Fitting an antibody to a Sarumanvirus acyl carrier protein

How can one binder suit acidic, basic and greasy surfaces at once? This site on the Sarumanvirus acyl carrier protein sets an acid-rich helix and an arginine-bearing helix beside a loop offering hydrophobic side chains and exposed backbone. Every structure here, and every gain, loss or tie, is computed rather than measured.

The target: MNNVASRILGILSTELDLEPEHLSVDHSFHFSEFETALDDEFDLLSGAVVYEFMSVRDMASRIERVLA

The starting antibody Fv: VH: QVQLVQSGGEVKKPGASVKVSCKASGYTFTDYIISWVRQAPGQGLEWMGWINPSKGTTNYEQKFQGRVTMTTDTSTGTAYMELRSLTSDDTAVYYCARIPRGSRRGPDGFGYVVWGQGTTVTVSS VL: DIQLTQSPDSLAVSLGERATINCKSSQSLTDEEVNKSYIAWYQQKPGQPPKLLIYWGSTRASGVPDRFSGSGSGTDFTLTISSLQAEDVAVYYCQQYWTRKLTFGGGTKVDIK

The predicted pose of the binder on its target:
């Protein structure tokens, strides 16, 4: 599990009040509900990531692209 | 009204440093990233880096890593760019511009809409 | 790192004619899943800071005349001025924001023929 995916899971665990063992990179979420937390965590610019319903794995891949 | 007002032009000798200020007004300073872009005479735009005033984090272009320091003073709403070990190749107009931080206020699109007026730095012996 | 190469370096176009400016990226700037291209276009006149024209590859910024349009995908992008006006004499820059390193193309100077 890469560092970005783990950080996303941590945000989801906190925001949804769920134990980490209940979350997986293959779970999908409406990430538009977490835009502020994700942008702040990864120091993202406005519009850099399009937040949609997708898996944690796919969201991590998008964020990894911006951070490269 | 939203403004970025930069410090005045400077003449420096090779080997010196310059520190350019960019005073923001008319908006919540920490909601925006401040980016620095320079332009040598007759040349194109060159991105130097940016600073997130909310976190104090920076992202520098590789060419400037080690020579540039970007800082902010959130109490005055001012961003600073310091460039060290100047050479004649650093003669340019230096601009600050703002970019919205993430989607905290909802998507506004991308781009440098608000720019400072530019600061001319001349490096000569 | 992403490099942007603009062509031509300069062009002269008769008033009312079409001006076409190309920007080629060293790697794809298009997220095909959401069909968005992470490229912006700016206009710069002498002694002024640049002015944003286009972002997301084809979205016109507020207040930009509709004669300005952006197109393309992948690594190849185009800014088109459909009917050149006197006030369009300027240098035009593309800019990528595929990553947090916000690099510019080298610029294209547009003059009236």
């Amino acid at each position: 599990m890469n560092n970005v995916a783990s950080r996303i899971l941590g945000i989801l665990s906190t925001e949804l009040d769920l134990e980490p063992e209940h979350l997986s990179v293959d779970h999908s979420f409406h990430f538009s509900e977490f835009e502020t937390a994700l942008d702040d965590e990864f120091d993202l610019l406005s519009g850099a990531v399009v937040y949609e319903f997708m898996s944690v794995r796919d969201m991590a891949s998008r964020i990894e692209r911006v951070l490269a | 009204q939203v403004q970025l007002v930069q410090s005045g032009g400077e003449v420096k000798k090779p080997g010196a440093s310059v520190k350019v200020s960019c005073k923001a007004s008319g908006y919540t300073f920490t909601d925006y990233i401040i980016s620095w872009v320079r332009q040598a005479p007759g040349q194109g735009l060159e991105w130097m880096g940016w600073i997130n005033p909310s976190k104090g984090t920076t992202n520098y272009e590789q060419k400037f890593q080690g020579r540039v320091t970007m800082t902010t003073d959130t109490s005055t709403g001012t961003a600073y760019m310091e460039l060290r070990s100047l050479t004649s190749d650093d003669t340019a107009v230096y601009y600050c511009a703002r970019i919205p931080r993430g989607s905290r206020r909802g998507p506004d699109g991308f781009g440098y809409v608000v720019w400072g007026q530019g600061t001319t730095v001349t490096v000569s012996s | 790192d992403i490099q942007l190469t603009q062509s031509p370096d300069s062009l002269a176009v008769s008033l009312g004619e079409r001006a076409t400016i190309n920007c080629k990226s060293s790697q794809s700037l298009t997220d095909e899943e959401v069909n968005k291209s992470y490229i912006a276009w700016y206009q710069q006149k002498p002694g002024q800071p640049p002015k944003l024209l286009i972002y997301w590859g084809s979205t016109r910024a507020s207040g930009v005349p509709d004669r300005f349009s952006g197109s393309g995908s992948g690594t190849d992008f185009t800014l088109t001025i459909s009917s050149l006006q006197a006030e369009d004499v300027a240098v035009y820059y593309c800019q990528q924001y595929w990553t947090r390193k916000l690099t510019f193309g080298g610029g294209t100077k547009v003059d009236i023929k």

Numbering runs sequentially along each chain. Binder residues are marked heavy-chain or light-chain, and each design is compared with the working design, the best so far.

1. Heavy-chain G102 and S103 hydrogen-bond through their backbones to target L44 and D39. With G102→R and S103→R, is less affinity predicted? Yes, less, and no reliable pose emerges. Arginine might complement the nearby acids, but this stretch may lack room for both.

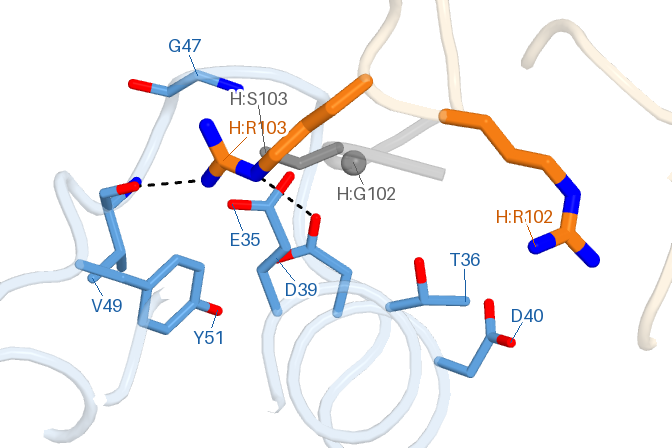
Heavy-chain G102→R and S103→R near target E35, D39 and D40, with old side chains gray, new ones orange and target residues blue. Throughout, dashed lines are the polar contacts of just the one model drawn; the text follows the consensus of the predictions, so the two can differ.

2. Heavy-chain R101 forms a salt bridge with target D40. Is R101→S harmful or helpful to the modelled complex? Harmful. The pose is uncertain, but serine cannot supply arginine's reach or charge, a likely cause.

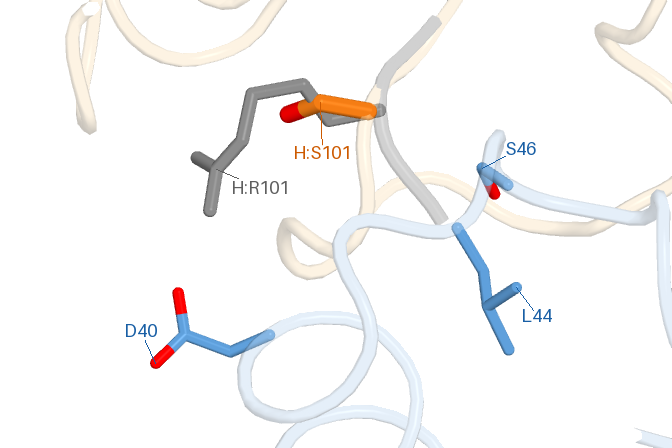
Heavy-chain R101→S beside target D40, L44 and S46.

3. Heavy-chain I33 rests on target L45, and heavy-chain F110 grazes S46. Light-chain R100 bonds to the target backbone at F42, D43 and V66 and touches L67. Would heavy-chain I33→Y and F110→I with light-chain R100→Q be worth keeping? Yes, predicted binding improves, and this becomes the working design. The tyrosine adds hydrogen bonds to the D43 and L44 backbone, and the isoleucine settles against S46. The glutamine bonds to the D43, L45 and V66 backbone while lying against L44 and L45. A closer fit to the target loop may explain the joint gain.

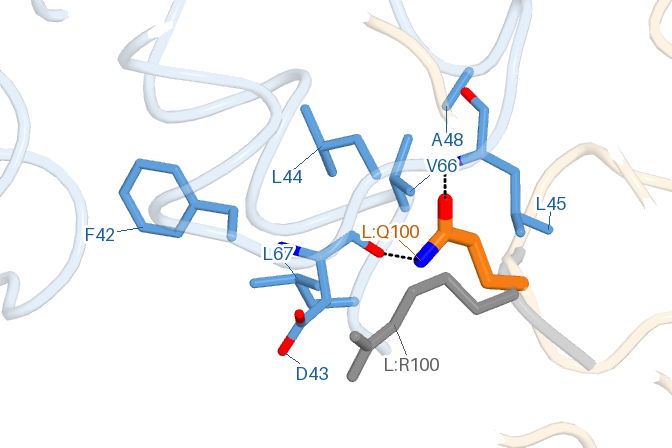
Light-chain R100→Q among target D43, L44, L45 and V66.

4. Heavy-chain S103 bonds to target D39, while light-chain W98 lies against target R65 and bonds to it through its backbone. Judge S103→D with W98→R: does predicted binding drop? Yes, steeply. The aspartate meets T36 on the acidic helix, and the arginine sits near R65. Both put like charges together, so repulsion is plausible.

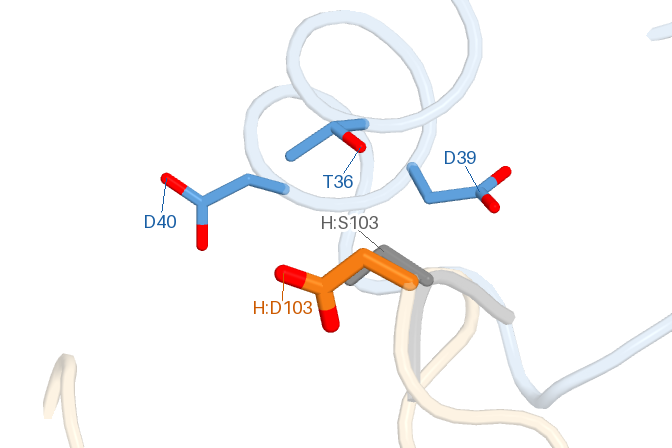
Heavy-chain S103→D near target T36, D39 and D40.

5. Heavy-chain R101 pairs with target D40, and light-chain Q100 bonds to the D43, L45 and V66 backbone. Do R101→S and Q100→H leave less predicted affinity? Yes, much less. The serine only brushes S46, the histidine misses the D43 bond, and heavy-chain G102 loses its bond to L44. The hold on the loop appears to loosen from both chains.

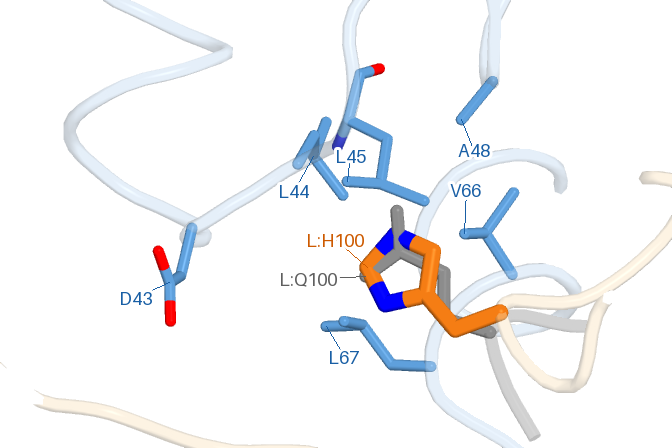
Light-chain Q100→H beside target D43, L45 and V66.

6. Is heavy-chain R101→S alone, replacing target D40's partner in the current working design, predicted to harm or help? It harms. The serine skims L44 through S46, and heavy-chain Y33, S103 and I110 each lose a contact, suggesting that the salt bridge steadies its surroundings. The larger fall in design 5 hints that histidine carried its own cost.

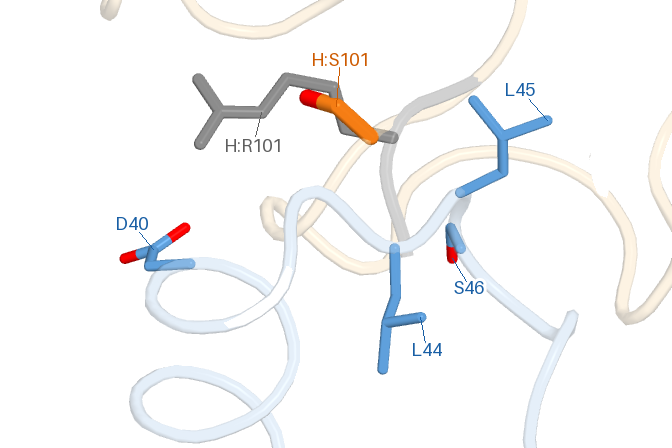
Heavy-chain R101→S near target D40, L44, L45 and S46.

7. Light-chain Y38, W56 and W98 cover target A48, G47 and R65, respectively. Would Y38→M, W56→T and W98→K be worth adopting? No, predicted binding declines sharply, with no dependable pose. Removing these rings together may strip away too much contact surface, though their individual shares are unknown.

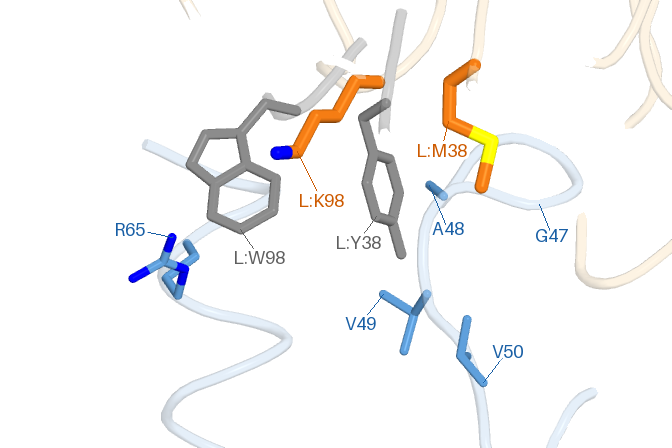
Light-chain Y38→M and W98→K near target A48 and R65.

8. Heavy-chain Y33 bonds to the backbone of target D43 and L44, and heavy-chain N52 and T57 also bond to D43. Judge Y33→F, N52→G and T57→R: does modelled binding drop? No, it holds about steady, and the working design stays. Phenylalanine keeps the ring contact and glycine makes no lasting one. Arginine takes over from heavy-chain K55 in a salt bridge to D43, perhaps offsetting the lost hydrogen bonds.

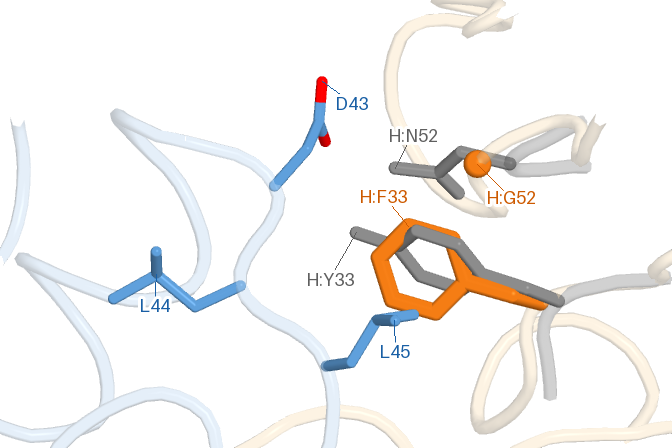
Heavy-chain Y33→F and N52→G beside target D43, L44 and L45.

9. Light-chain T99 only grazes target R65, V66 and A68. Does T99→W leave less predicted affinity? Yes, far less. Tryptophan presses against R65 and V66, and contacts appear elsewhere, but light-chain W98 loses its backbone bond to R65. The bulky ring may push its own loop out of place.

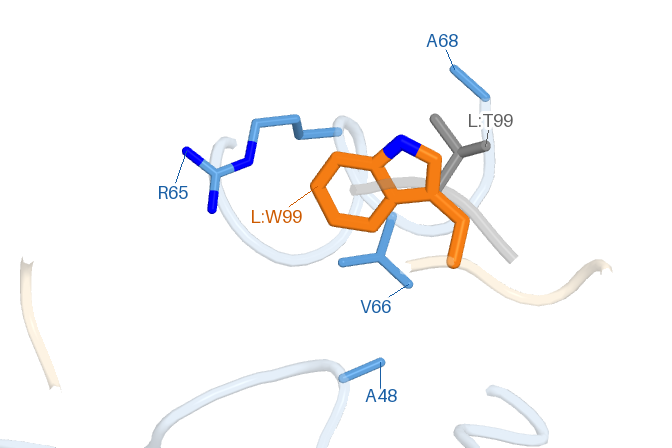
Light-chain T99→W near target R65, V66 and A68.

10. Heavy-chain R101 and light-chain D31 form salt bridges with target D40 and R62, while light-chain Q100 grips the target backbone. Is the combination of R101→F, D31→W and Q100→Y harmful or helpful? Very harmful, by prediction, and the pose is unresolved. Aromatic rings cannot recreate those charge pairs, which may account for the loss.

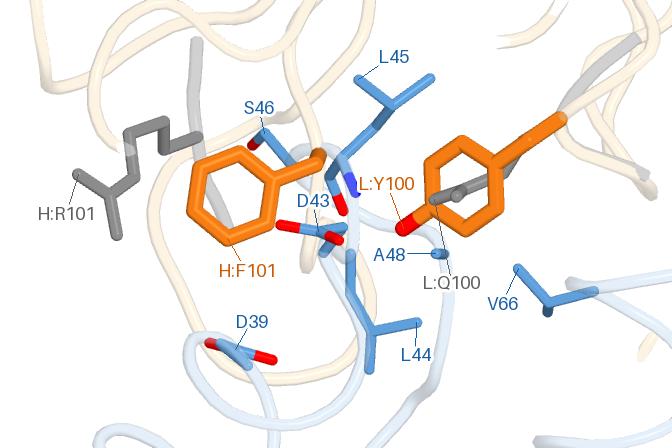
Light-chain Q100→Y and heavy-chain R101→F, laid onto the earlier design's pose, near target D43, L45 and V66.

11. Heavy-chain R105 makes glancing contact with target E35. Would R105→G be worth keeping? Not especially; predicted binding barely changes, so it is set aside. Glycine makes no stable contact, suggesting that the arginine contributes little.

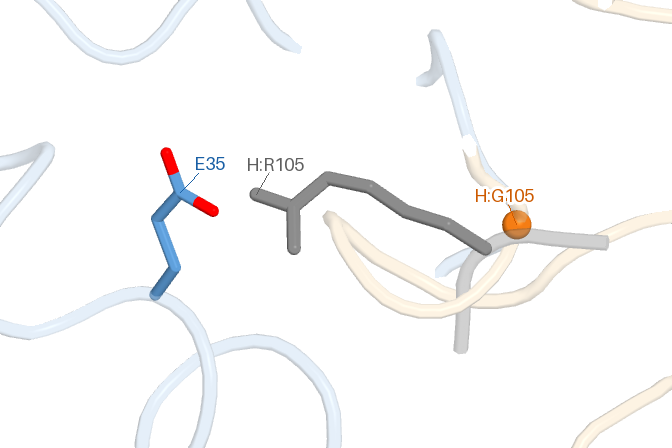
Heavy-chain R105→G near target E35.

12. Judge heavy-chain R105→N, at the same arginine bordering target E35: does computed binding drop? No, it stays about level, and the working design is unchanged. Asparagine finds no steady partner, and heavy-chain I110 slips off S46. Position 105 seems peripheral.

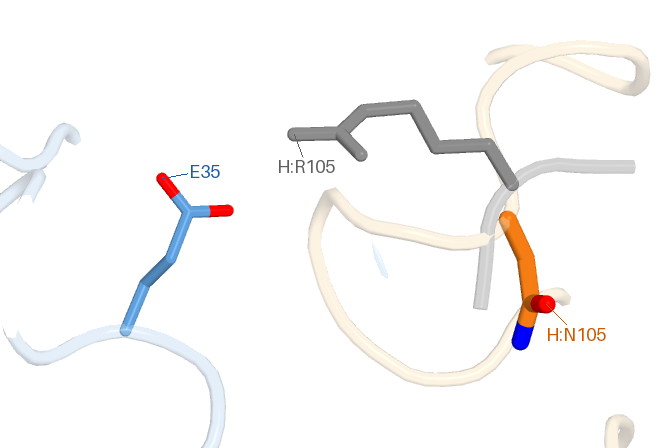
Heavy-chain R105→N near target E35.

13. Light-chain E33 now scarcely reaches target R62. Does E33→Y leave less predicted affinity? No, it holds more, and joins the working design. Tyrosine bonds to the F53 backbone and leans on M54. A ring with a hydroxyl probably suits this target strand better than a largely unpaired acid.

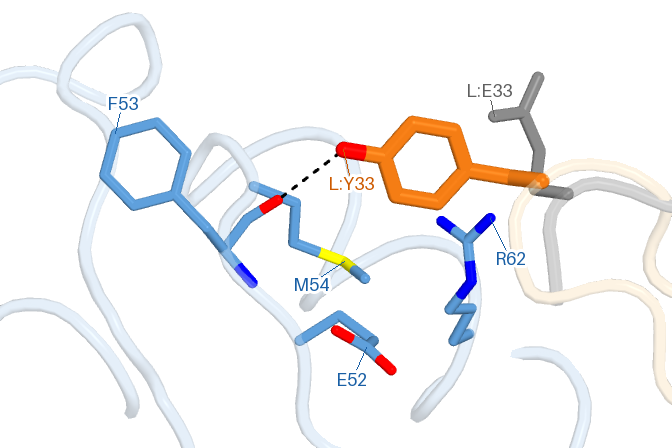
Light-chain E33→Y beside target F53, M54 and R62.

14. Heavy-chain R101 pairs with target D40, heavy-chain I110 now touches G47, and light-chain V34 meets V50 and E52. Are R101→Y, I110→V and V34→T together predicted to harm or help? They harm greatly. Valine and threonine keep the old contacts, but the new tyrosine only skims D40. Heavy-chain G109 and light-chain Y33 also lose their bonds to S46 and F53. The missing salt bridge is a likely contributor.

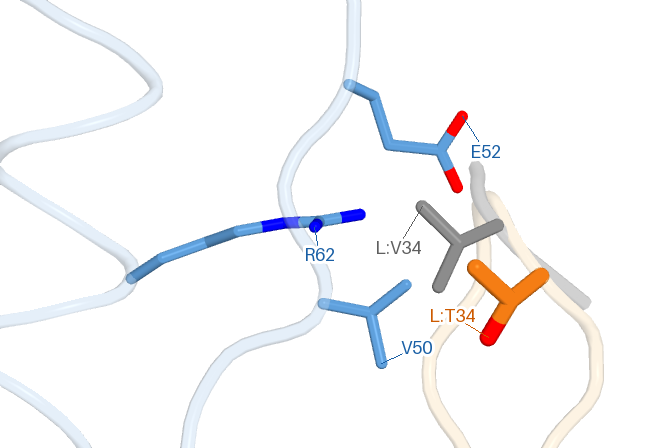
Light-chain V34→T near target V50 and E52.

15. Heavy-chain N52 hydrogen-bonds to target D43, while heavy-chain R105 has no steady partner. Would N52→P with R105→G be worth keeping? Yes, predicted binding improves, and both enter the working design. Neither new residue holds the target, and some contacts with D43 fade, but heavy-chain R104 gains a salt bridge to D40. The effect looks indirect, perhaps through loop shape. R105→G was neutral earlier, yet the proline is never tested alone.

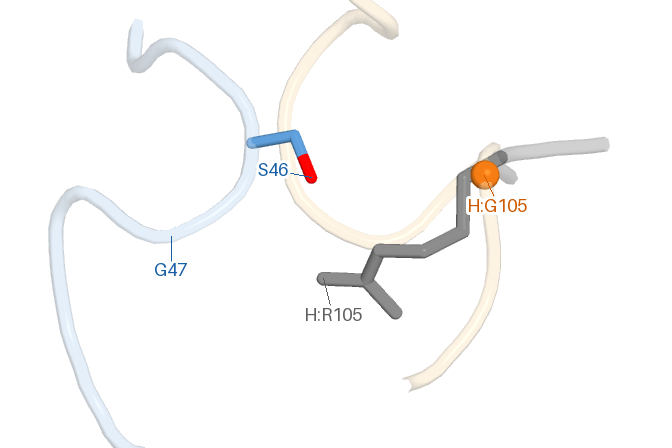
Heavy-chain R105→G, with target S46 and G47.

16. Heavy-chain G102 bonds to the backbone of target L44, and heavy-chain S103 now bonds to both E35 and D39. Judge G102→P with S103→T: does predicted binding drop? Yes, heavily. Proline touches D39 and L44 through S46, but has no backbone NH to donate, and the L44 bond disappears. Threonine just brushes T36, and heavy-chain R104 loses D40. Added contact apparently cannot replace these polar links.

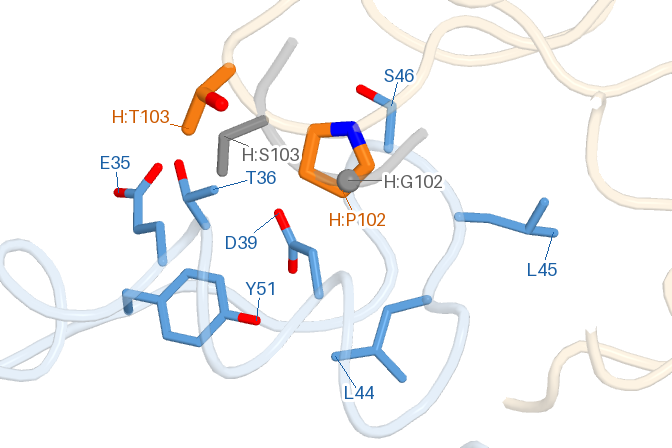
Heavy-chain G102→P and S103→T among target E35, T36, D39 and L44.

17. Heavy-chain G102 and G109 bond through their backbones to target L44 and S46, and light-chain Q100 bonds to D43, L45 and V66. Do G102→L, G109→L and Q100→H leave less predicted affinity? Yes, less. The leucine at 102 keeps its bond and reaches as far as Y51, but the one at 109 loses its S46 bond. Histidine keeps only the bond to V66. Again, lost hydrogen bonds may outweigh extra packing.

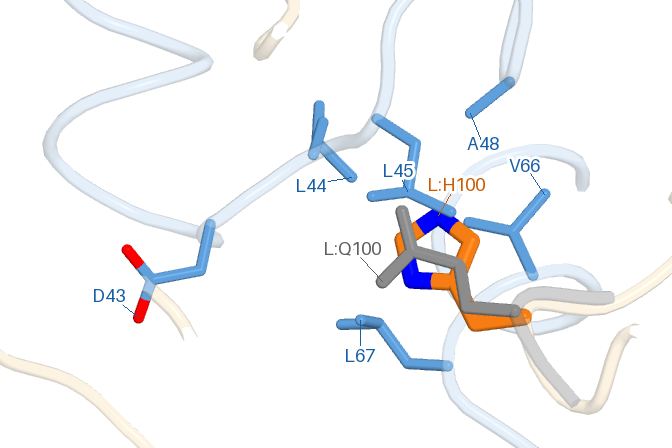
Light-chain Q100→H among target D43, L45, A48 and V66.

18. Heavy-chain G109 bonds to target S46, light-chain D31 pairs with R62, and light-chain Y33 engages F53 and M54. Is the set G109→A, D31→E and Y33→W harmful or helpful in the model? Harmful. Alanine keeps its bond, and glutamate pairs with both R62 and R65. Tryptophan covers M54 and R62 but gives up the F53 bond, one possible cause.

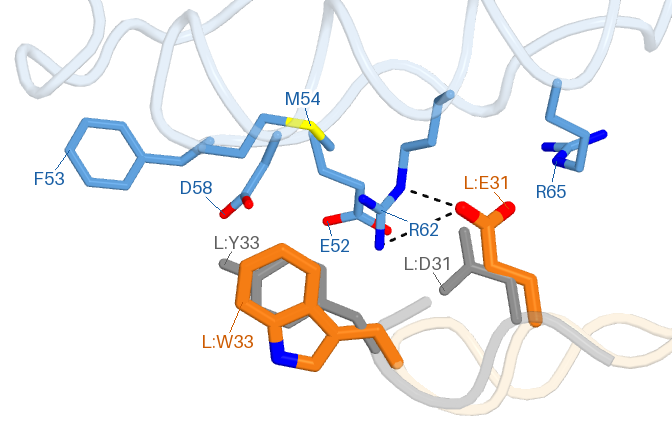
Light-chain Y33→W and D31→E near target F53, M54, R62 and R65.

Design 15 is the best overall, with a confidently modelled interface and far better predicted binding than the start. It carries heavy-chain I33→Y, N52→P, R105→G and F110→I, plus light-chain E33→Y and R100→Q.

Its sequence: VH: QVQLVQSGGEVKKPGASVKVSCKASGYTFTDYYISWVRQAPGQGLEWMGWIPPSKGTTNYEQKFQGRVTMTTDTSTGTAYMELRSLTSDDTAVYYCARIPRGSRGGPDGIGYVVWGQGTTVTVSS VL: DIQLTQSPDSLAVSLGERATINCKSSQSLTDEYVNKSYIAWYQQKPGQPPKLLIYWGSTRASGVPDRFSGSGSGTDFTLTISSLQAEDVAVYYCQQYWTQKLTFGGGTKVDIK

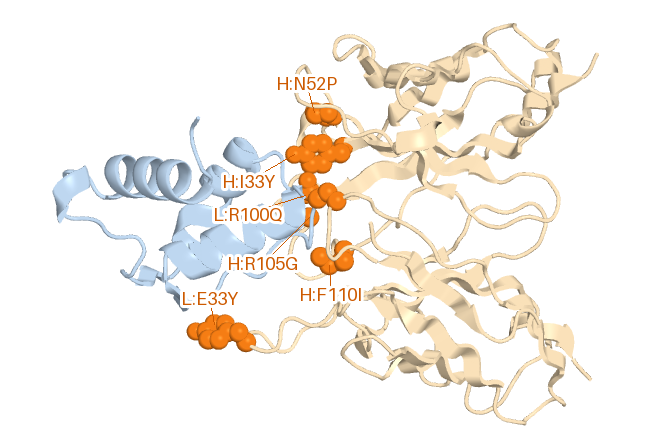
The final complex, with the target pale blue, the binder pale orange and side chains that differ from the start as orange spheres.

So what does this target want? At its acidic helix, the predictions favor arginine at heavy-chain 101, with heavy-chain R104 sharing target D40, and small heavy-chain G102 and S103 making hydrogen bonds. Around target L45, they favor a hydrophobic pocket of heavy-chain Y33, W50 and I99 with light-chain L102. Light-chain Q100 and heavy-chain P100 and G109 supply hydrogen bonds along the same target loop.

On the far side, they favor light-chain tyrosine at 33 for target F53 and M54, an acid at light-chain 31 for R62, and light-chain W56 and W98 against G47 and R65. Heavy-chain 105 seems to need no particular side chain. The predictions disfavor removing heavy-chain R101 or putting tryptophan at light-chain 99. Less certainly, since those edits came in groups, they disfavor pairing like charges, stripping the light-chain rings and trading hydrogen bonds for bulk.